User: How does this starting nanobody sit on Immunity protein 22 from Pseudomonas?

Target: MGLIKSVSIWVANTNWEESTLREVMNPAYSEDGDFLGSEFTNAFSLGFVDDDSIEADKVKLTKSLSEAIDGFSYDVDIFADIKQKNISSPIHEIDTLALVYDYKFSGAPLTNSIRHKQFFFLGNFEYRE

Starting design: EVQLVESGGGLVQTGDSLRLSCAASGSLDNVRNMAWFRQAPGKQRELVARVSRTGRTEYADFAKVRFTISRDTAKQTVYLQMSSLRPEDTAVYYCAVRNLFGTYWGQGTQVTVSS

Expert: All structures and outcomes here are computed predictions of the interface, not measurements. Numbering is sequential along each chain, rather than by an antibody scheme.

The binder meets a largely acidic surface with several arginines. In CDR1, R32 lies against the target's D57 and F72, while N33 hydrogen-bonds to the backbone of target G71. In CDR2, R50 forms a salt bridge with the target's D75, R53 with its E18 and D57, and R56 with its E129. Binder E58 rests against target S73 and Y74. In CDR3, R98 pairs with the target's D70, and L100 covers its K58, V59 and K60.

User: What does R32N do in CDR1?

Expert: It scores about level with the starting design, which remains the baseline, meaning the best design so far. Asparagine still touches the target's D57, but gives up arginine's contact with F72 and its hydrogen bonds to the K58 and D70 backbone. Binder R50 picks up contact with F72, which may compensate.

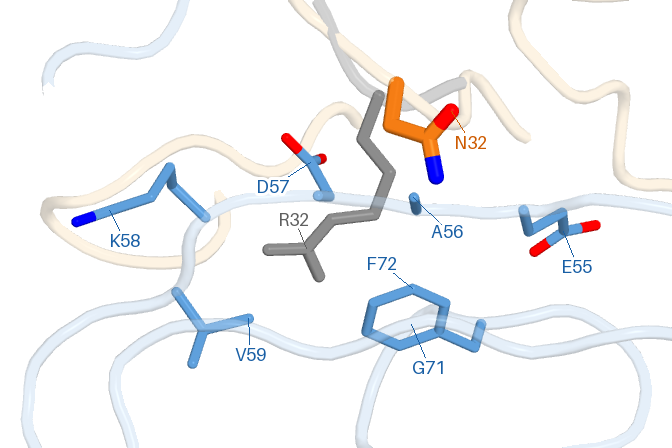
R32N near target D57, K58 and F72, with the old side chain gray, the new one orange and target residues blue. The close-ups each come from a single predicted structure, whose polar contacts are dashed; some don't hold up in repeat predictions, and the text doesn't count them.

User: And S52A in CDR2?

Expert: This mutation is expected to enhance affinity, and it joins the baseline. Serine and alanine both sit against E55 on a target strand, so the contacts don't explain the gain. Possibly serine's hydroxyl, lacking a hydrogen bond to the target, is costly to bury.

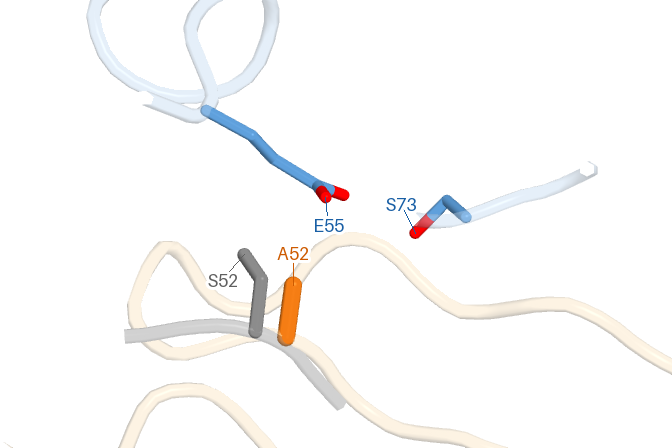
S52A beside target E55 and S73.

User: What about R50K, also in CDR2?

Expert: The design scores far below the baseline, with no reliable binding pose. R50 hydrogen-bonds to the target's F72 backbone and pairs with D75. Lysine keeps the charge, but probably cannot bridge those partners as arginine's broad guanidinium group does.

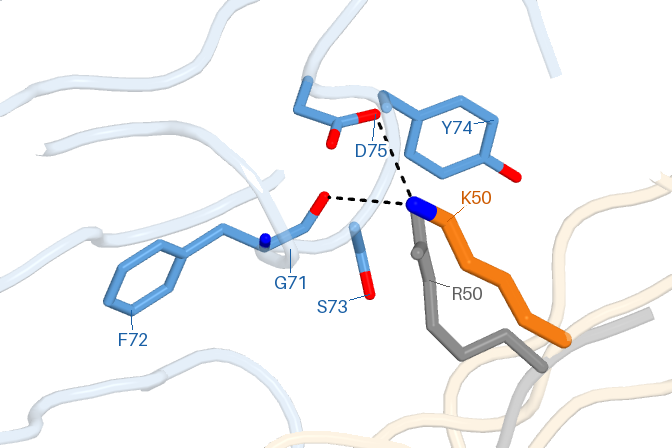
R50K with target F72 and D75.

User: Suppose R32P and E58D come together?

Expert: The pair is predicted to bind far more weakly, and its placement is uncertain. Proline cannot supply R32's hydrogen bond to the target's K58 backbone and may distort CDR1. Aspartate may be too short for E58's bond to the target's Y74 backbone. Either mutation could be responsible.

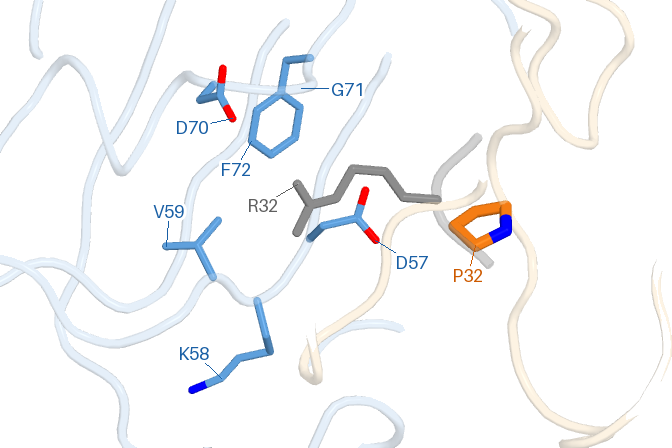
R32P near target D57, K58 and F72, with the variant laid onto the earlier design's pose.

User: How does E58F fare?

Expert: It is expected to reduce affinity sharply, and no dependable pose emerges. Phenylalanine removes a negative charge near the target's D75, but also the group that hydrogen-bonds to the Y74 backbone. That lost bond or the ring's bulk could outweigh any relief from repulsion.

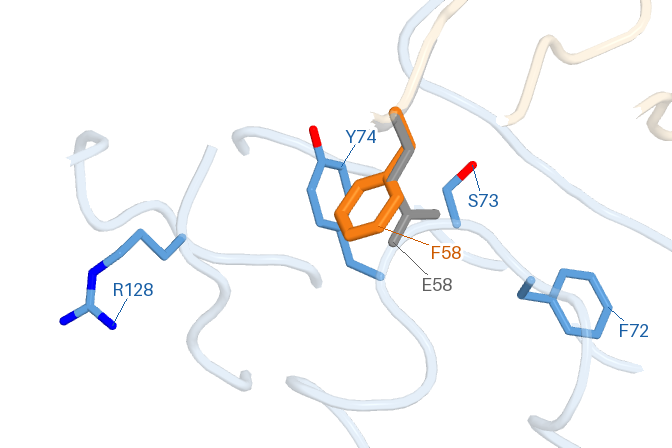
E58F near target S73 and Y74, with the variant laid onto the earlier design's pose.

User: What happens with T54S in CDR2?

Expert: Predicted affinity is essentially unchanged, so T54 stays. In this baseline, threonine only grazes the target's D51, D52 and I54, while serine settles against D52. Threonine's extra methyl group seems to matter little.

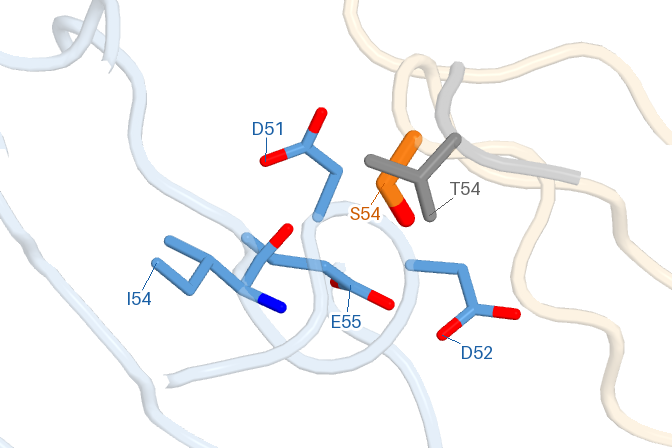
T54S beside target D51, D52 and I54.

User: And R98G in CDR3?

Expert: This design falls far below the baseline and cannot be placed with confidence. R98 holds the target's D70 through a salt bridge and a backbone hydrogen bond. Glycine has no side chain to do either, and may also loosen CDR3.

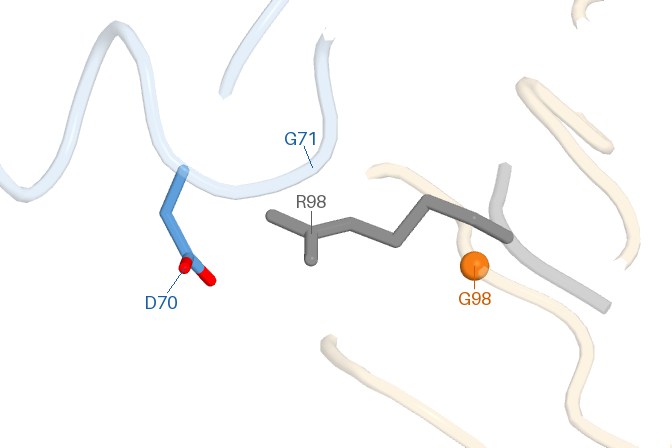
R98G next to target D70 and G71.

User: What does R53K do in CDR2?

Expert: It is predicted to bind about as tightly as the baseline, which keeps R53. Lysine preserves the salt bridge with the target's D57. It loses the hydrogen bond to the target's A56 backbone, but also avoids close approach to the positive R22 there, so the effects may cancel.

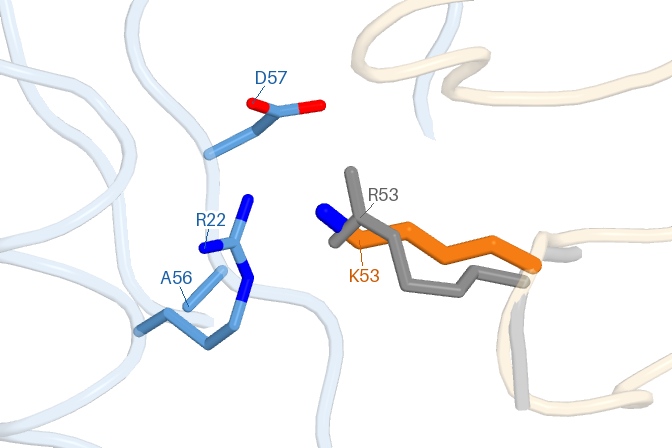
R53K among target R22, A56 and D57.

User: How about E58Y?

Expert: Much weaker binding is predicted, with no trustworthy pose. Tyrosine has a hydroxyl, but at the far end of a rigid ring, where it probably cannot replace glutamate's bond to the target's Y74 backbone. Both aromatics tested seem poorly suited to this spot.

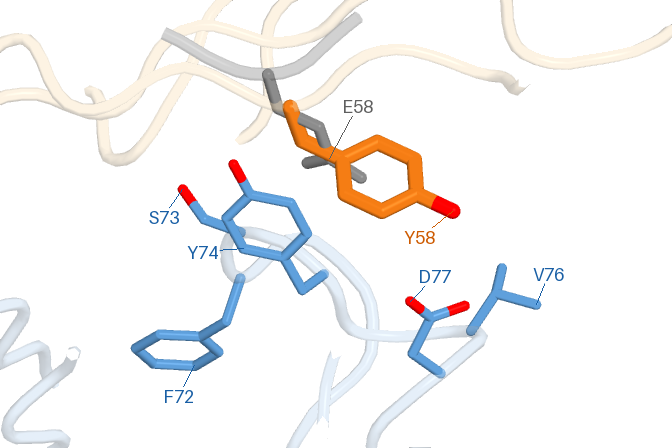
E58Y near target F72, S73 and Y74.

User: What does R32N do now that A52 is present?

Expert: Here it scores below the baseline. Asparagine again keeps only the contact with target D57, losing F72 and the K58 backbone bond. This time binder R50 gains nothing to offset that, which may explain the difference. A mutation that is neutral in one design can be costly in another.

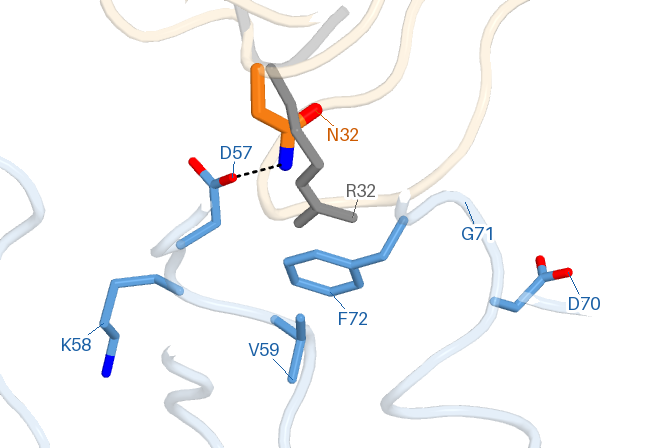
R32N with target D57, K58 and F72.

User: And L100Y in CDR3?

Expert: The design is predicted to bind more tightly, and Y100 is carried forward alongside A52. In the preceding baseline, leucine contacts just the target's V59, whereas tyrosine spans K58, V59 and K60. Its ring plausibly suits the valine and the hydrocarbon stems of the lysines. The gain comes despite binder R56 losing its hydrogen bond to target Y127.

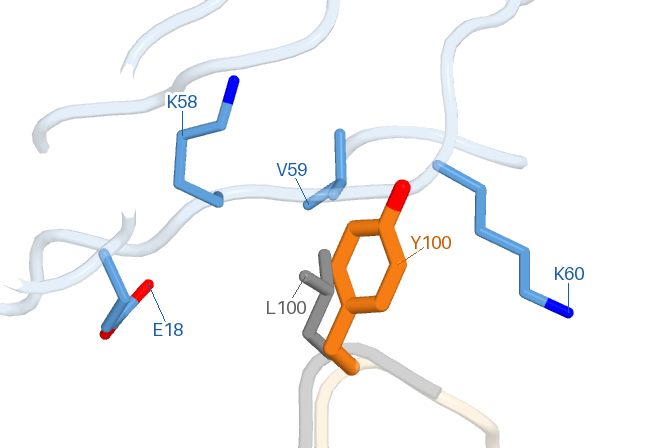
L100Y alongside target K58, V59 and K60.

User: What about D29S with R32I, both in CDR1?

Expert: Together they are expected to reduce affinity greatly. Position 29 has no stable target contact either way. Isoleucine touches the target's D57 but loses R32's salt bridge to it, the F72 contact and the bonds to the K58 and D70 backbone. That makes R32I the likelier cause.

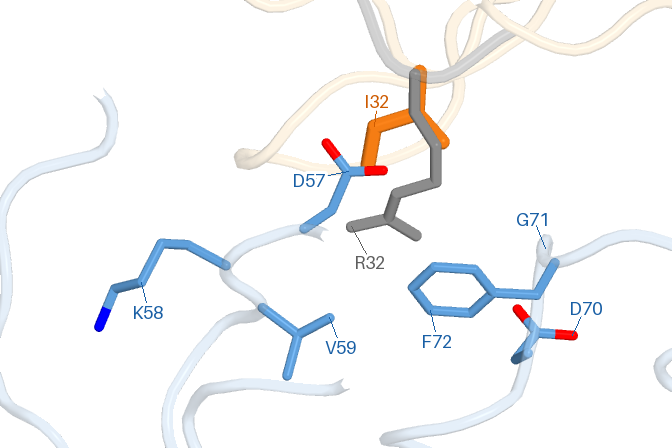
R32I, from the design with D29S, near target D57 and F72.

User: And R32I alone?

Expert: It also scores far below the baseline, so D29S isn't needed for the drop. Isoleucine now reaches both D57 and F72 on the target, but in this setting nonpolar contact apparently cannot replace arginine's salt bridge and hydrogen bonds.

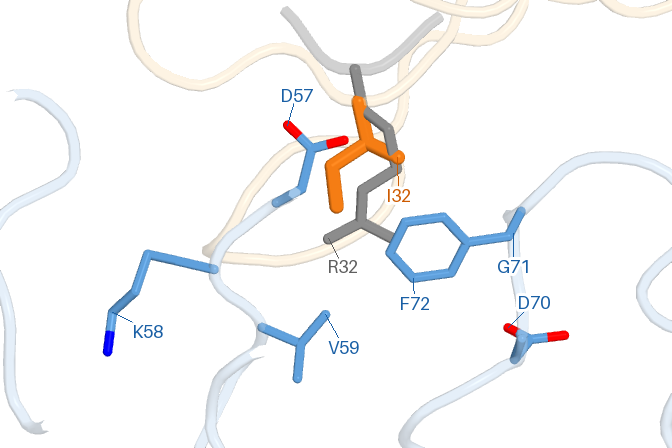
R32I by itself, with target D57, K58, D70 and F72.

User: What if R32I is combined with N33S?

Expert: This design is predicted to bind far more tightly, and both mutations enter the baseline. I32 still lies against the target's D57 and F72, and S33 keeps asparagine's hydrogen bond to the G71 backbone. Elsewhere, binder R50 gains contact with target G71, R53 bonds to the target's A56 backbone and R98 to its E67 backbone. R98 loses its salt bridge with target D70, and binder E58 its contact with S73.

Adding N33S thus reverses the result of R32I alone, perhaps because the smaller serine lets the binder settle differently against the target loop. N33S is untested with R32, so its effect by itself is unknown.

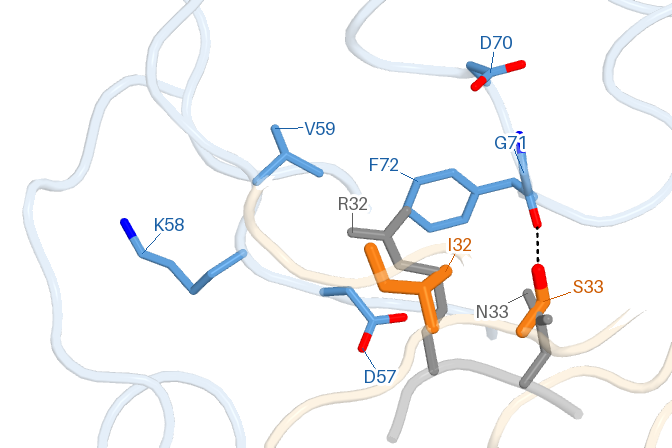
R32I and N33S near target D57, G71 and F72.

User: How does F101D in CDR3 compare?

Expert: It scores roughly even with the baseline and isn't kept. Both side chains merely brush the target's K60, so the new negative charge finds no firm partner. Farther away, binder D61 gains a salt bridge with target R128, while binder K64 comes near that same positive charge.

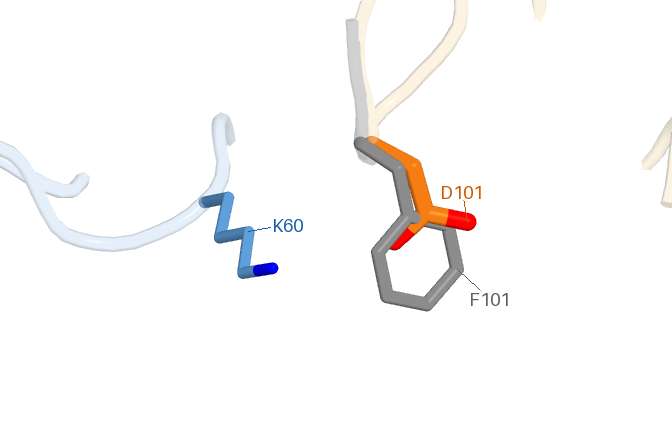
F101D beside target K60.

User: And R98N with T103Y, both in CDR3?

Expert: A large loss of affinity is expected, and the pose becomes unreliable. In the baseline, R98 bonds to the target's E67 and D70 backbone and lies against D70 and G71, while T103 hydrogen-bonds to D70. Both mutations alter the hold on D70, so their effects cannot be separated.

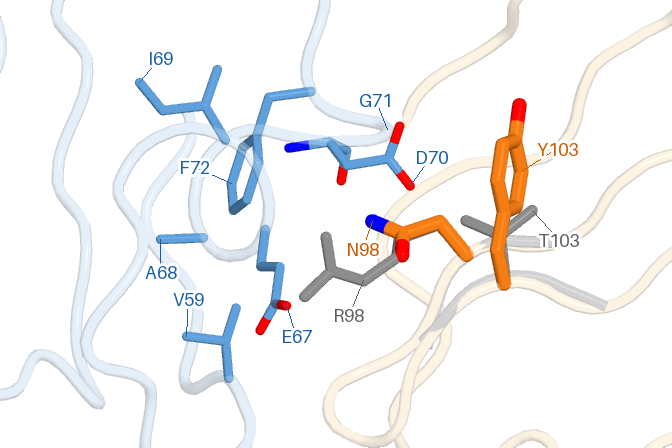
R98N and T103Y near target E67, D70 and G71, with the variant laid onto the earlier design's pose.

User: What about R98N with N30Q in CDR1?

Expert: This pair scores far below the baseline. Q30 touches the target's E18 just as N30 does. N98 keeps contact with target G71 but loses the E67 and D70 backbone bonds, and binder T103 lets go of D70. Asparagine's shorter reach is the likely cause, consistent with R98G, though N30Q could contribute.

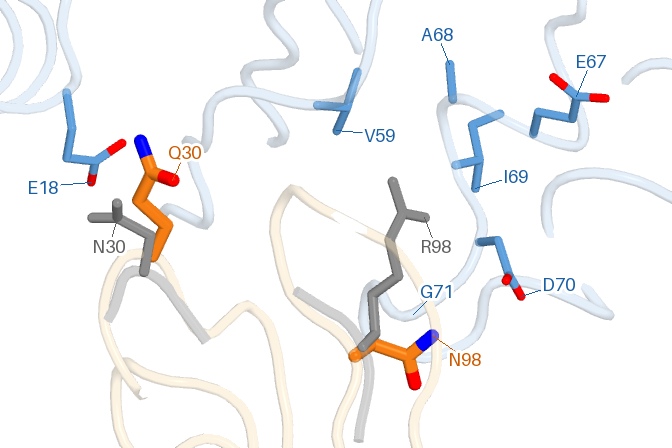
R98N and N30Q with target E18, E67, D70 and G71.

User: Which design is best overall?

Expert: The one carrying R32I, N33S, S52A and L100Y. It scores far above the start, and its interface is predicted with confidence.

Final design: EVQLVESGGGLVQTGDSLRLSCAASGSLDNVISMAWFRQAPGKQRELVARVARTGRTEYADFAKVRFTISRDTAKQTVYLQMSSLRPEDTAVYYCAVRNYFGTYWGQGTQVTVSS

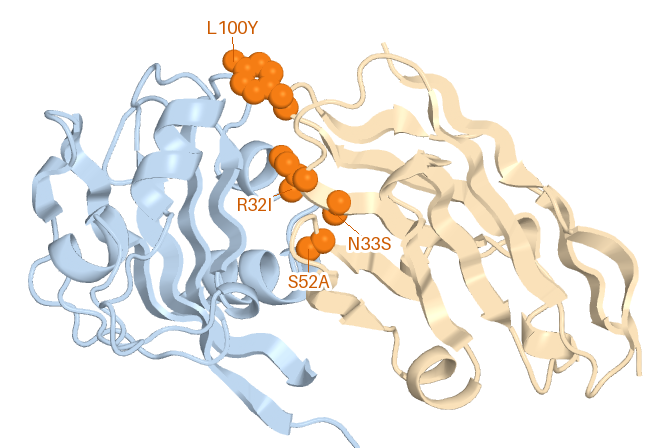
The whole final complex, with the target pale blue, the binder pale orange and side chains that differ from the start as orange spheres.

User: So what does this target want from a binder?

Expert: The predictions favor a close hold on the target's stretch from E67 to D75, largely through backbone hydrogen bonds. On the binder, that means arginine at 50 for target F72 and D75, arginine at 98 for E67 and D70, and glutamate at 58 for Y74. Binder T103 adds a bond to target D70 and R56 pairs with E129, though neither is tested alone.

Around these, the predictions favor small alanine at binder position 52, tyrosine at 100 across target K58 to K60, and isoleucine at 32 together with serine at 33. Position 53 accepts arginine or lysine opposite target D57, and positions 54 and 101 tolerate the swaps tried.

They argue against lysine at 50, aromatic rings at 58, short side chains at 98, and isoleucine at 32 while N33 remains. On this acidic surface, reach and hydrogen-bond geometry appear to matter as much as charge.